Designing a minibinder against a Ramlibacter STAS/SEC14 domain protein

The surface that concerns us lay across two helices and their neighbouring loops on a STAS/SEC14 domain-containing protein from Ramlibacter sp. It offered a mixture of aromatic, small and charged side chains. The binder was a 67-residue miniprotein. Nothing here was measured: the structures and all effects on binding came from a structure prediction model and are, we presume, sensible estimates.

The target sequence: MDITMNAEPFRYSIERLGTHIEVRVTGNATLDEFVALIDAMAFETRKHRDRRALVNLLQVVNELKFTDHFQIGEEAARKLQNLDRLASIVPPDRITRTSEKVAQHKGMELRVFTDHAEALGWLIAV

The starting binder sequence: MSRFEEMLKILQELMGDHGIAAIIDEDEENKTIEVDMILKDPTEETKKLAKKFEQQLYEIYEYKRKQ

Co-folded model of the target and the binder:
């Protein structure tokens, strides 16, 4: 029997919006679950030829380690090269630029934001 | 470059002019390492980053700080 107050499970959805996809993530997300999400995004974006993705992490409840952010940047750069731009939206009190820097060093246009409207503006600009 | 050295390079870039991270002494046989981080006019962000990295370094790579 699970204690109902401990942790919200990892969930995500992918919605295609014409100009981009939007991935909304909720709950407690481990590094392995983020890597699995990157795999799913790689499959979906190649299948449908998406070039722009927005990952909304505002409802993720846990913090990740520096080394986790490092690995996420590496995995994104390796597996999502088909994207022109990738935006992530994180809570202001948890913003870090580790994955952004790692991805940029490997040639991927990834940026991290705390505001959805700002992220979308950058993501869909010509 | 080792994965560890790559992480230190990224950490140093994130710190900009506010800090330096360097491997001072690494002993693979005894799994000990010392990393020296010097903070210069640190921001709250660089303080948090240095603290997070230092805490995780020894836990994740199974290395202990030299005594």
């Amino acid at each position: 029997m699970d204690i109902t107050m401990n942790a919200e499970p990892f969930r995500y959805s992918i919605e295609r919006l014409g100009t981009h996809i939007e991935v909304r993530v909720t709950g407690n997300a481990t590094l392995d679950e983020f890597v699995a999400l990157i795999d799913a995004m790689a499959f979906e974006t190649r299948k449908h030829r998406d070039r722009r993705a927005l990952v909304n992490l505002l409802q993720v409840v846990n913090e990740l380690k520096f080394t986790d952010h490092f690995q996420i940047g590496e995995e994104a750069a390796r597996k999502l090269q088909n994207l022109d731009r990738l935006a992530s939206i994180v809570p202001p009190d948890r913003i870090t630029r580790t994955s952004e820097k790692v991805a940029q060093h490997k040639g991927m246009e990834l940026r991290v934001f705390t505001d959805h409207a700002e992220a979308l503006g950058w993501l869909i600009a010509v | 470059m080792s994965r560890f050295e790559e992480m230190l390079k990224i950490l140093q870039e994130l710190m900009g002019d506010h800090g330096i991270a360097a491997i001072i002494d690494e002993d693979e046989e005894n799994k000990t390492i010392e990393v020296d981080m010097i903070l210069k006019d640190p921001t709250e962000e660089t303080k948090k980053l240095a603290k997070k990295f230092e805490q995780q370094l020894y836990e994740i790579y199974e290395y202990k700080r030299k005594q």

Each variant was made from the best design up to that point, which we call the parent, and compared with it. The first parent was the starting binder, which the model could not place on the target with confidence.

1. We began in the binder's first helix, with methionine 7 to phenylalanine. With the parent's position uncertain, Met7 had no known partners. Predicted affinity decreased, and the parent stayed. The variant could not be placed reliably either, so there were no contacts to explain the result.

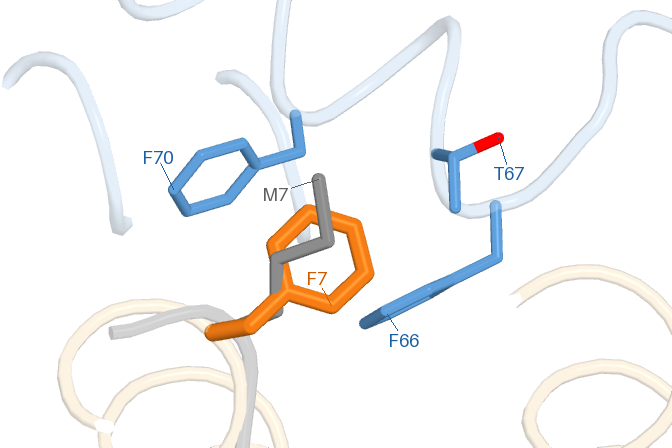
Methionine 7 to phenylalanine near target Phe66, Thr67 and Phe70, with the old side chain gray, the new one orange and target residues blue, as in all the close-ups. Each close-up shows one of several predicted models, with close polar atoms joined by dashes; some don't hold up in repeat predictions, and the text doesn't count them.

2. One turn earlier in that helix, arginine 3 went to lysine. Arg3 likewise had no contacts we could trust. The result was a predicted loss, and the change was dropped. Lysine kept the positive charge, but the binder still had no settled position, leaving the cause unknown.

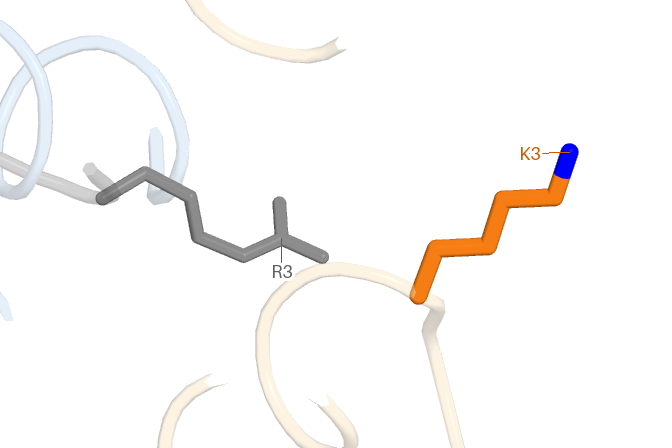
Arginine 3 to lysine, with the old binder overlaid on the new pose and no target residue near enough to draw.

3. This variant combined methionine 7 to tyrosine with glutamine 55 to lysine and glutamate 59 to glutamine, both in the second helix. None of the old residues had an established partner. Predicted affinity increased, and the variant became the parent. The binder now had a credible position, with Tyr7 resting against target Phe66, Thr67 and Phe70, while Lys55 and Gln59 made no lasting contact. A ring among rings was an appealing explanation, but phenylalanine alone had not helped here. The tyrosine hydroxyl or either accompanying change could have mattered.

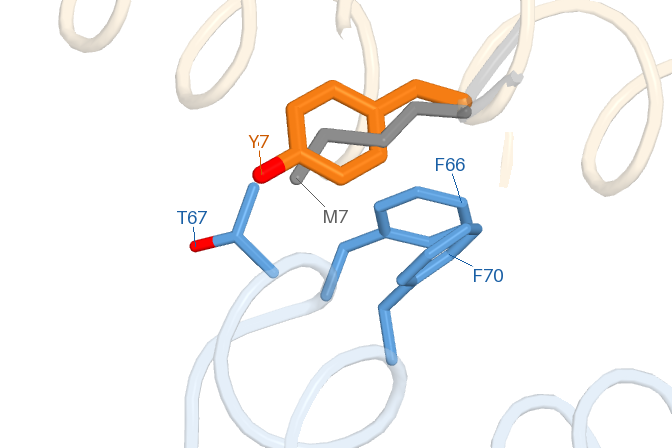
Methionine 7 to tyrosine beside target Phe66, Thr67 and Phe70.

4. Next came isoleucine 10 to asparagine, in the first helix. Ile10 had nestled among target Phe70, Lys101, Val102 and His105. Predicted affinity fell sharply, and we kept the parent. The model no longer knew where to put the binder. Asparagine probably suited this largely nonpolar hollow poorly, since its amide would give up water and find little to bond with.

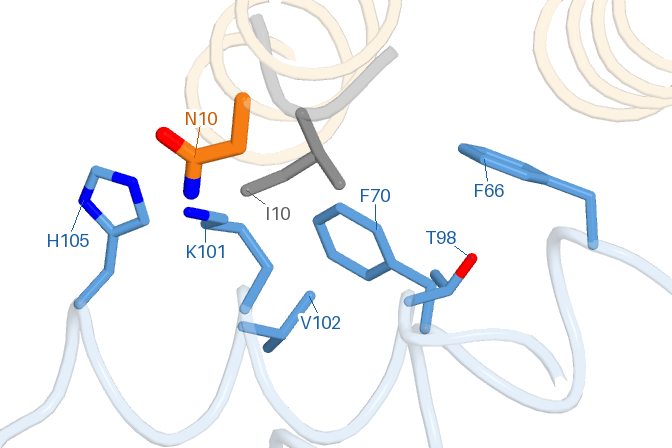
Isoleucine 10 to asparagine, overlaid on the parent's pose among target Phe66, Phe70, Thr98, Lys101, Val102 and His105.

5. Near the end of the first helix, aspartate 17 went to glutamate. Asp17 had made no consistent contact with the target. This change was predicted to boost binding and was carried forward. Glu17 formed a salt bridge with target Lys101, presumably because the extra carbon brought its charge within reach. The second helix also settled differently: binder Leu49 and Phe53 left target Phe66, Gln56 and Ile60 moved against it, and Gln59 hydrogen-bonded to its backbone. That rearrangement may have contributed too.

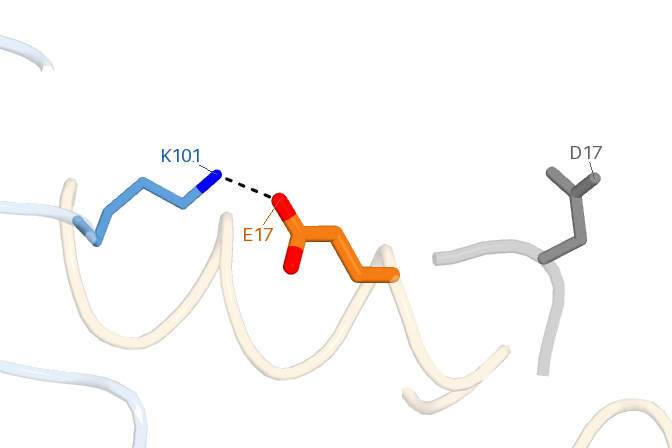
Aspartate 17 to glutamate near target Lys101, with the old binder overlaid on the new pose.

6. In a binder loop, lysine 40 went to glutamate, reversing the charge. Lys40 had no regular partner on the target. There was a large predicted gain, and this became the parent. Glu40 had no partner either, so contacts did not account for it. An effect on the binder's own fold, or a longer-range attraction to the target's basic residues, was possible but unproven.

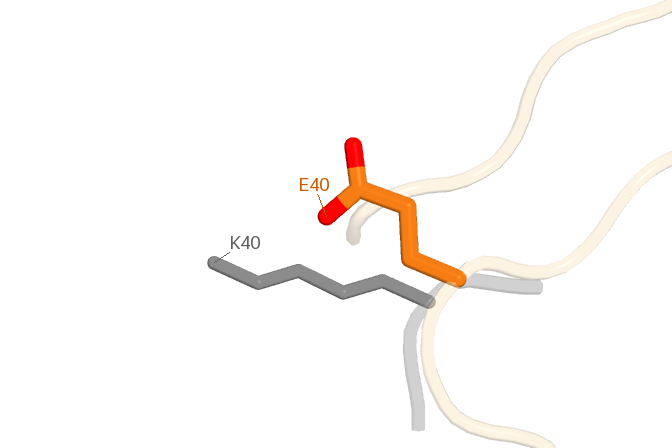
Lysine 40 to glutamate, with no target residue near enough to draw.

7. At the end of the second helix, lysine 66 went to alanine. The binder's Lys66 had not engaged the target. Predicted affinity was essentially unchanged, and the parent was retained. Alanine also stayed clear of the interface, suggesting that this side chain mattered little.

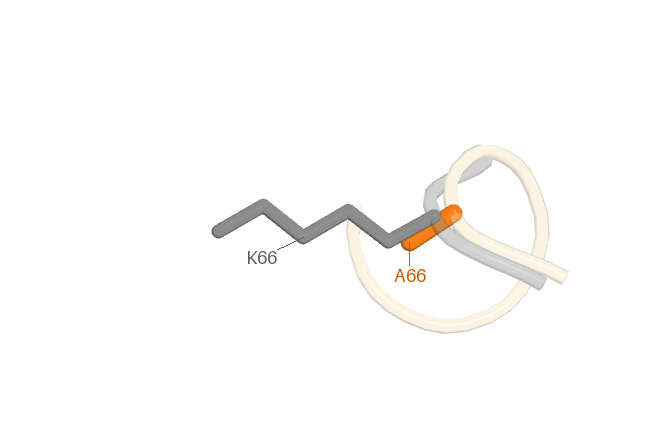
Lysine 66 to alanine, with no target residue within drawing range.

8. Back in the first helix, glutamate 13 went to glutamine. Glu13 had hydrogen-bonded to target His105. The change was predicted to diminish binding greatly and was set aside. The binder's placement became uncertain. Glutamine has nearly the same shape and can also form hydrogen bonds, so the negative charge was probably important beside target His105 and Lys101.

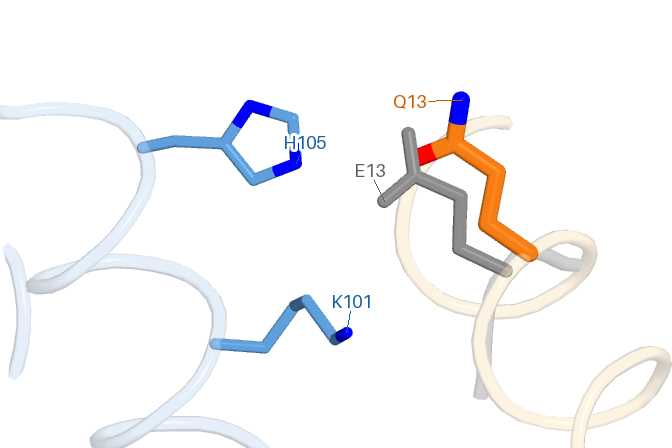
Glutamate 13 to glutamine, overlaid on the parent's pose near target Lys101 and His105.

9. In the second helix, lysine 52 went to methionine. Lys52 had donated a hydrogen bond to the backbone of target Asp93. Predicted affinity rose, making this variant the parent. Met52 gave up that bond and only grazed target Ile95 and Thr96. Such light contact was a thin explanation, although an uncharged chain may have sat more comfortably beside this loop, close to target Arg97.

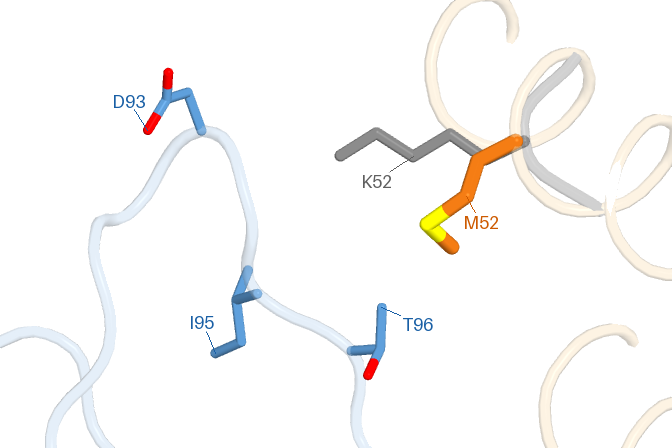
Lysine 52 to methionine beside target Asp93, Ile95 and Thr96.

10. Here arginine 3 to lysine came with aspartate 36 to glutamate and leucine 39 to isoleucine, both in the binder's second strand. Arg3 had leaned on target Phe70 and formed a salt bridge with Glu74, while the strand residues had no stable contacts. Predicted affinity held about level, so the parent remained. Lys3 preserved the salt bridge but lost Phe70, which binder Glu6 now touched. The strand stayed out of contact. Keeping a positive charge at position 3 may have been enough in this setting.

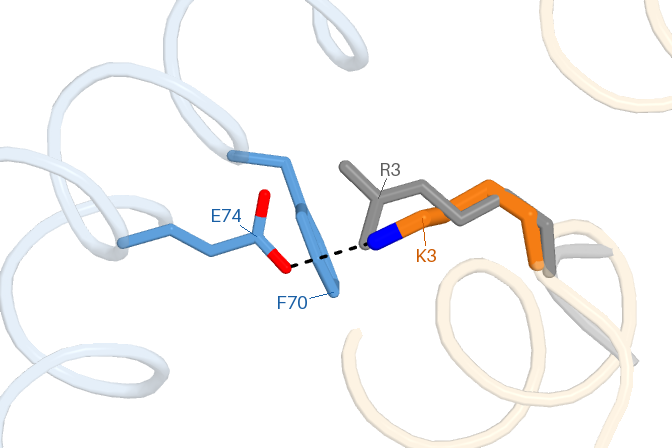
Arginine 3 to lysine near target Phe70 and Glu74.

11. Three changes then fell in the first helix: arginine 3 to lysine, tyrosine 7 to methionine and leucine 11 to alanine. Arg3 had touched target Phe70 and Glu74, Tyr7 had covered Phe66, Thr67 and Phe70, and Leu11 had met Phe66. A large predicted loss followed, and none was kept. Each replacement reached the same partners, and binder Glu6 again touched Phe70. The smaller side chains at 7 and 11 probably covered the aromatic patch less fully, though we could not separate the effects.

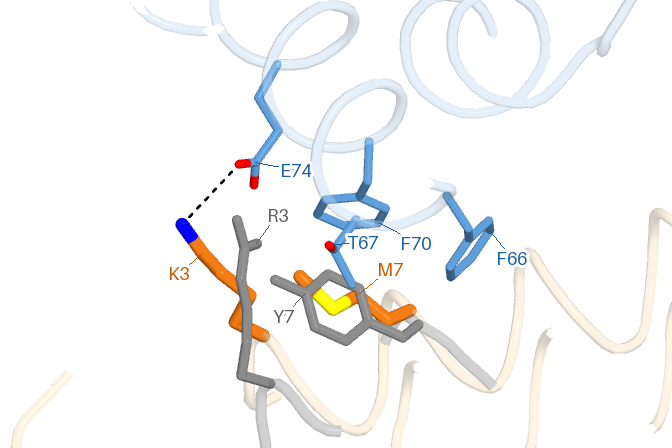
Tyrosine 7 to methionine and arginine 3 to lysine against target Phe66, Thr67, Phe70 and Glu74.

12. The same helix received glutamate 6 to threonine, leucine 11 to phenylalanine and glutamate 13 to aspartate. Glu6 had sat near the like-charged target Glu74, Leu11 against Phe66, and Glu13 bonded to His105. Predicted affinity decreased steeply, and the parent stood. No dependable arrangement of the complex remained. Phenylalanine may have crowded Phe66, or aspartate may have fallen short of His105. Any relief from removing the repulsion at position 6 was hidden in the combination.

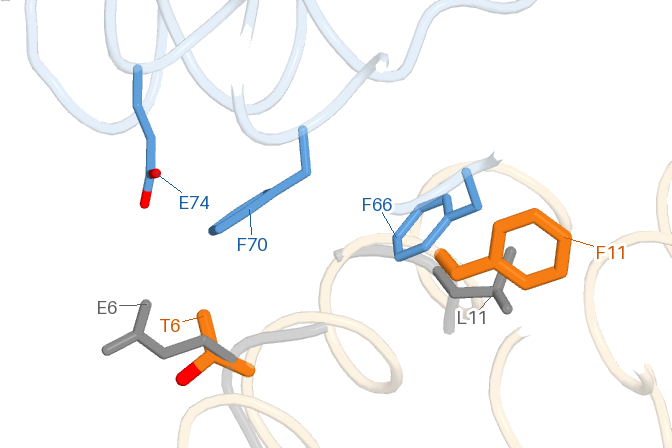
Glutamate 6 to threonine and leucine 11 to phenylalanine near target Phe66, Phe70 and Glu74.

13. In the second helix, phenylalanine 53 went to histidine. Phe53 no longer had a persistent contact with the target. The model gave a large predicted loss, and phenylalanine stayed. His53 made no such contact either, so the interface offered no explanation. Perhaps the more polar ring disturbed the binder's own packing.

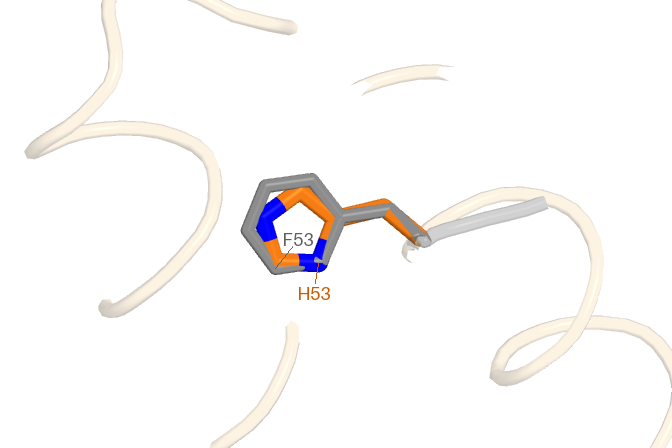
Phenylalanine 53 to histidine, with no target residue close enough to show.

14. Leucine 14 went to glutamine, in the first helix. Leu14 had lain against target Arg97, Thr98 and Lys101. Predicted affinity fell a long way, and the change was discarded. Gln14 hydrogen-bonded to Thr98 and still touched Lys101, but lost Arg97. These polar target residues also have nonpolar carbon surfaces, and covering those was apparently worth more than the new bond.

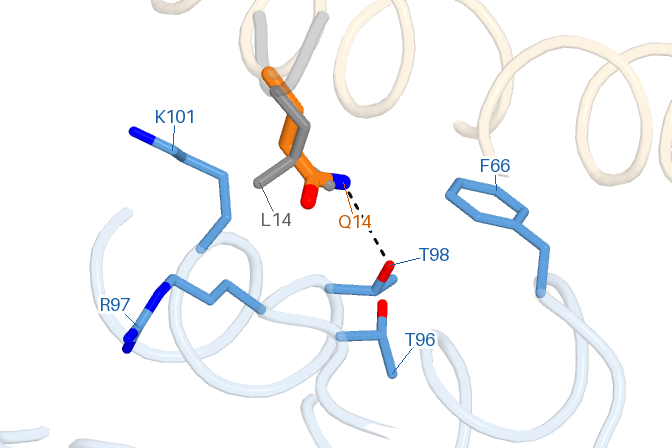
Leucine 14 to glutamine among target Phe66, Thr96, Arg97, Thr98 and Lys101.

15. We returned to the middle of that helix with isoleucine 10 to lysine. In this parent, Ile10 touched target Phe66, Phe70, Lys101, Val102 and His105. Lysine was predicted to diminish binding severely and was not adopted. As with asparagine, the model lost confidence in the binder's position. Both results suggested that this hollow disfavored polar groups, and lysine would also have brought a like charge near target Lys101.

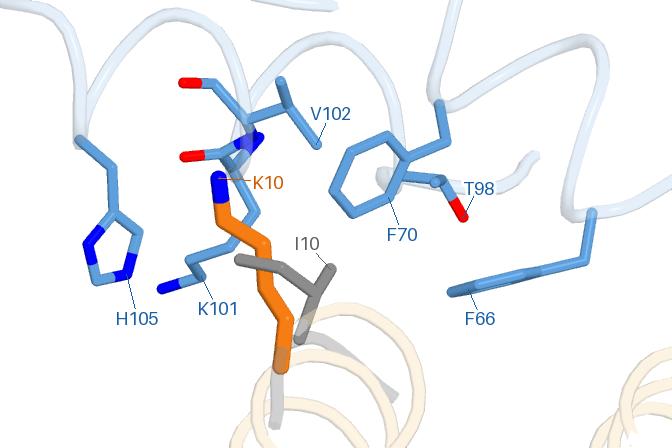
Isoleucine 10 to lysine, overlaid on the parent's pose among target Phe66, Phe70, Thr98, Lys101, Val102 and His105.

16. In the second helix, glutamine 59 went to asparagine. Gln59 had rested on target Lys65 and hydrogen-bonded to the backbone of Phe66. Predicted affinity decreased, leaving the parent in place. Asn59 kept those contacts and added a bond to the backbone of Thr67, so the contacts did not explain the loss. Asparagine's weaker preference for helices was one possibility.

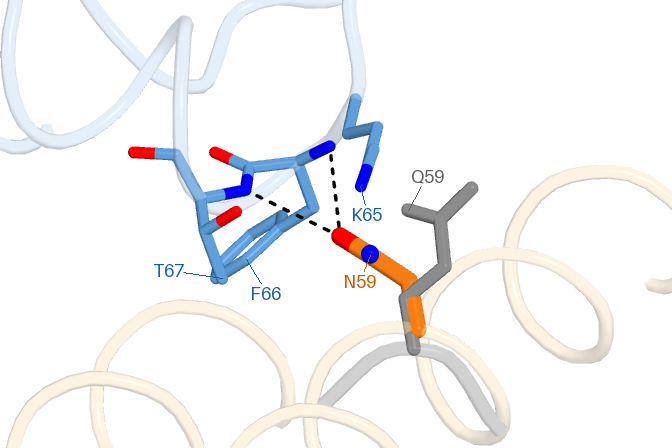
Glutamine 59 to asparagine beside target Lys65, Phe66 and Thr67.

The best design overall was variant 9, which carried Tyr7, Glu17, Glu40, Met52, Lys55 and Gln59. It had a confidently modelled interface and a large predicted gain in affinity over the start.

The final binder sequence: MSRFEEYLKILQELMGEHGIAAIIDEDEENKTIEVDMILEDPTEETKKLAKMFEKQLYQIYEYKRKQ

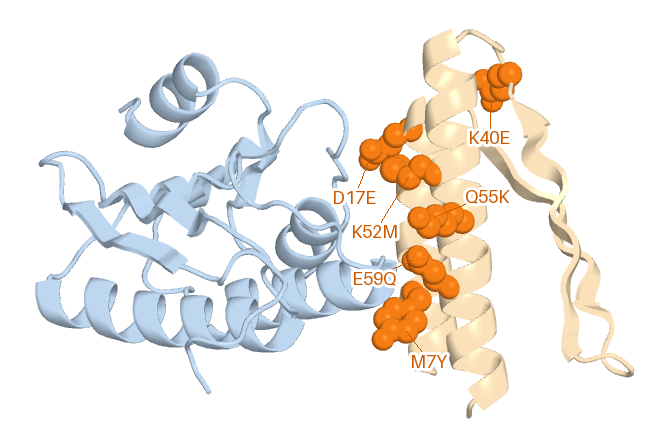
The whole final complex, with the target pale blue, the binder pale orange and the side chains that differ from the start as orange spheres.

So what did this target want? The predictions favored a helix with a nonpolar face laid over target Phe66 and Phe70 and the neighbouring helix. On the binder, that meant isoleucine at 10 and leucine at 14, with tyrosine at 7 and leucine at 11 supported less directly. Around that core, they favored glutamate at 13 for target His105, glutamate at 17 for Lys101, and a positive residue at 3 facing Glu74. From the binder's second helix, Gln56, Gln59 and Ile60 closed around target Phe66, and methionine was preferred to lysine at 52. Glu40 and Phe53 were favored without steady contact with the target.

The predictions argued against polar side chains at binder positions 10, 14 and 53, against neutralizing 13, against shortening 17 or 59, and against shrinking 7 and 11 together. An added hydrogen bond was no guarantee of higher predicted affinity, especially when it cost nonpolar packing.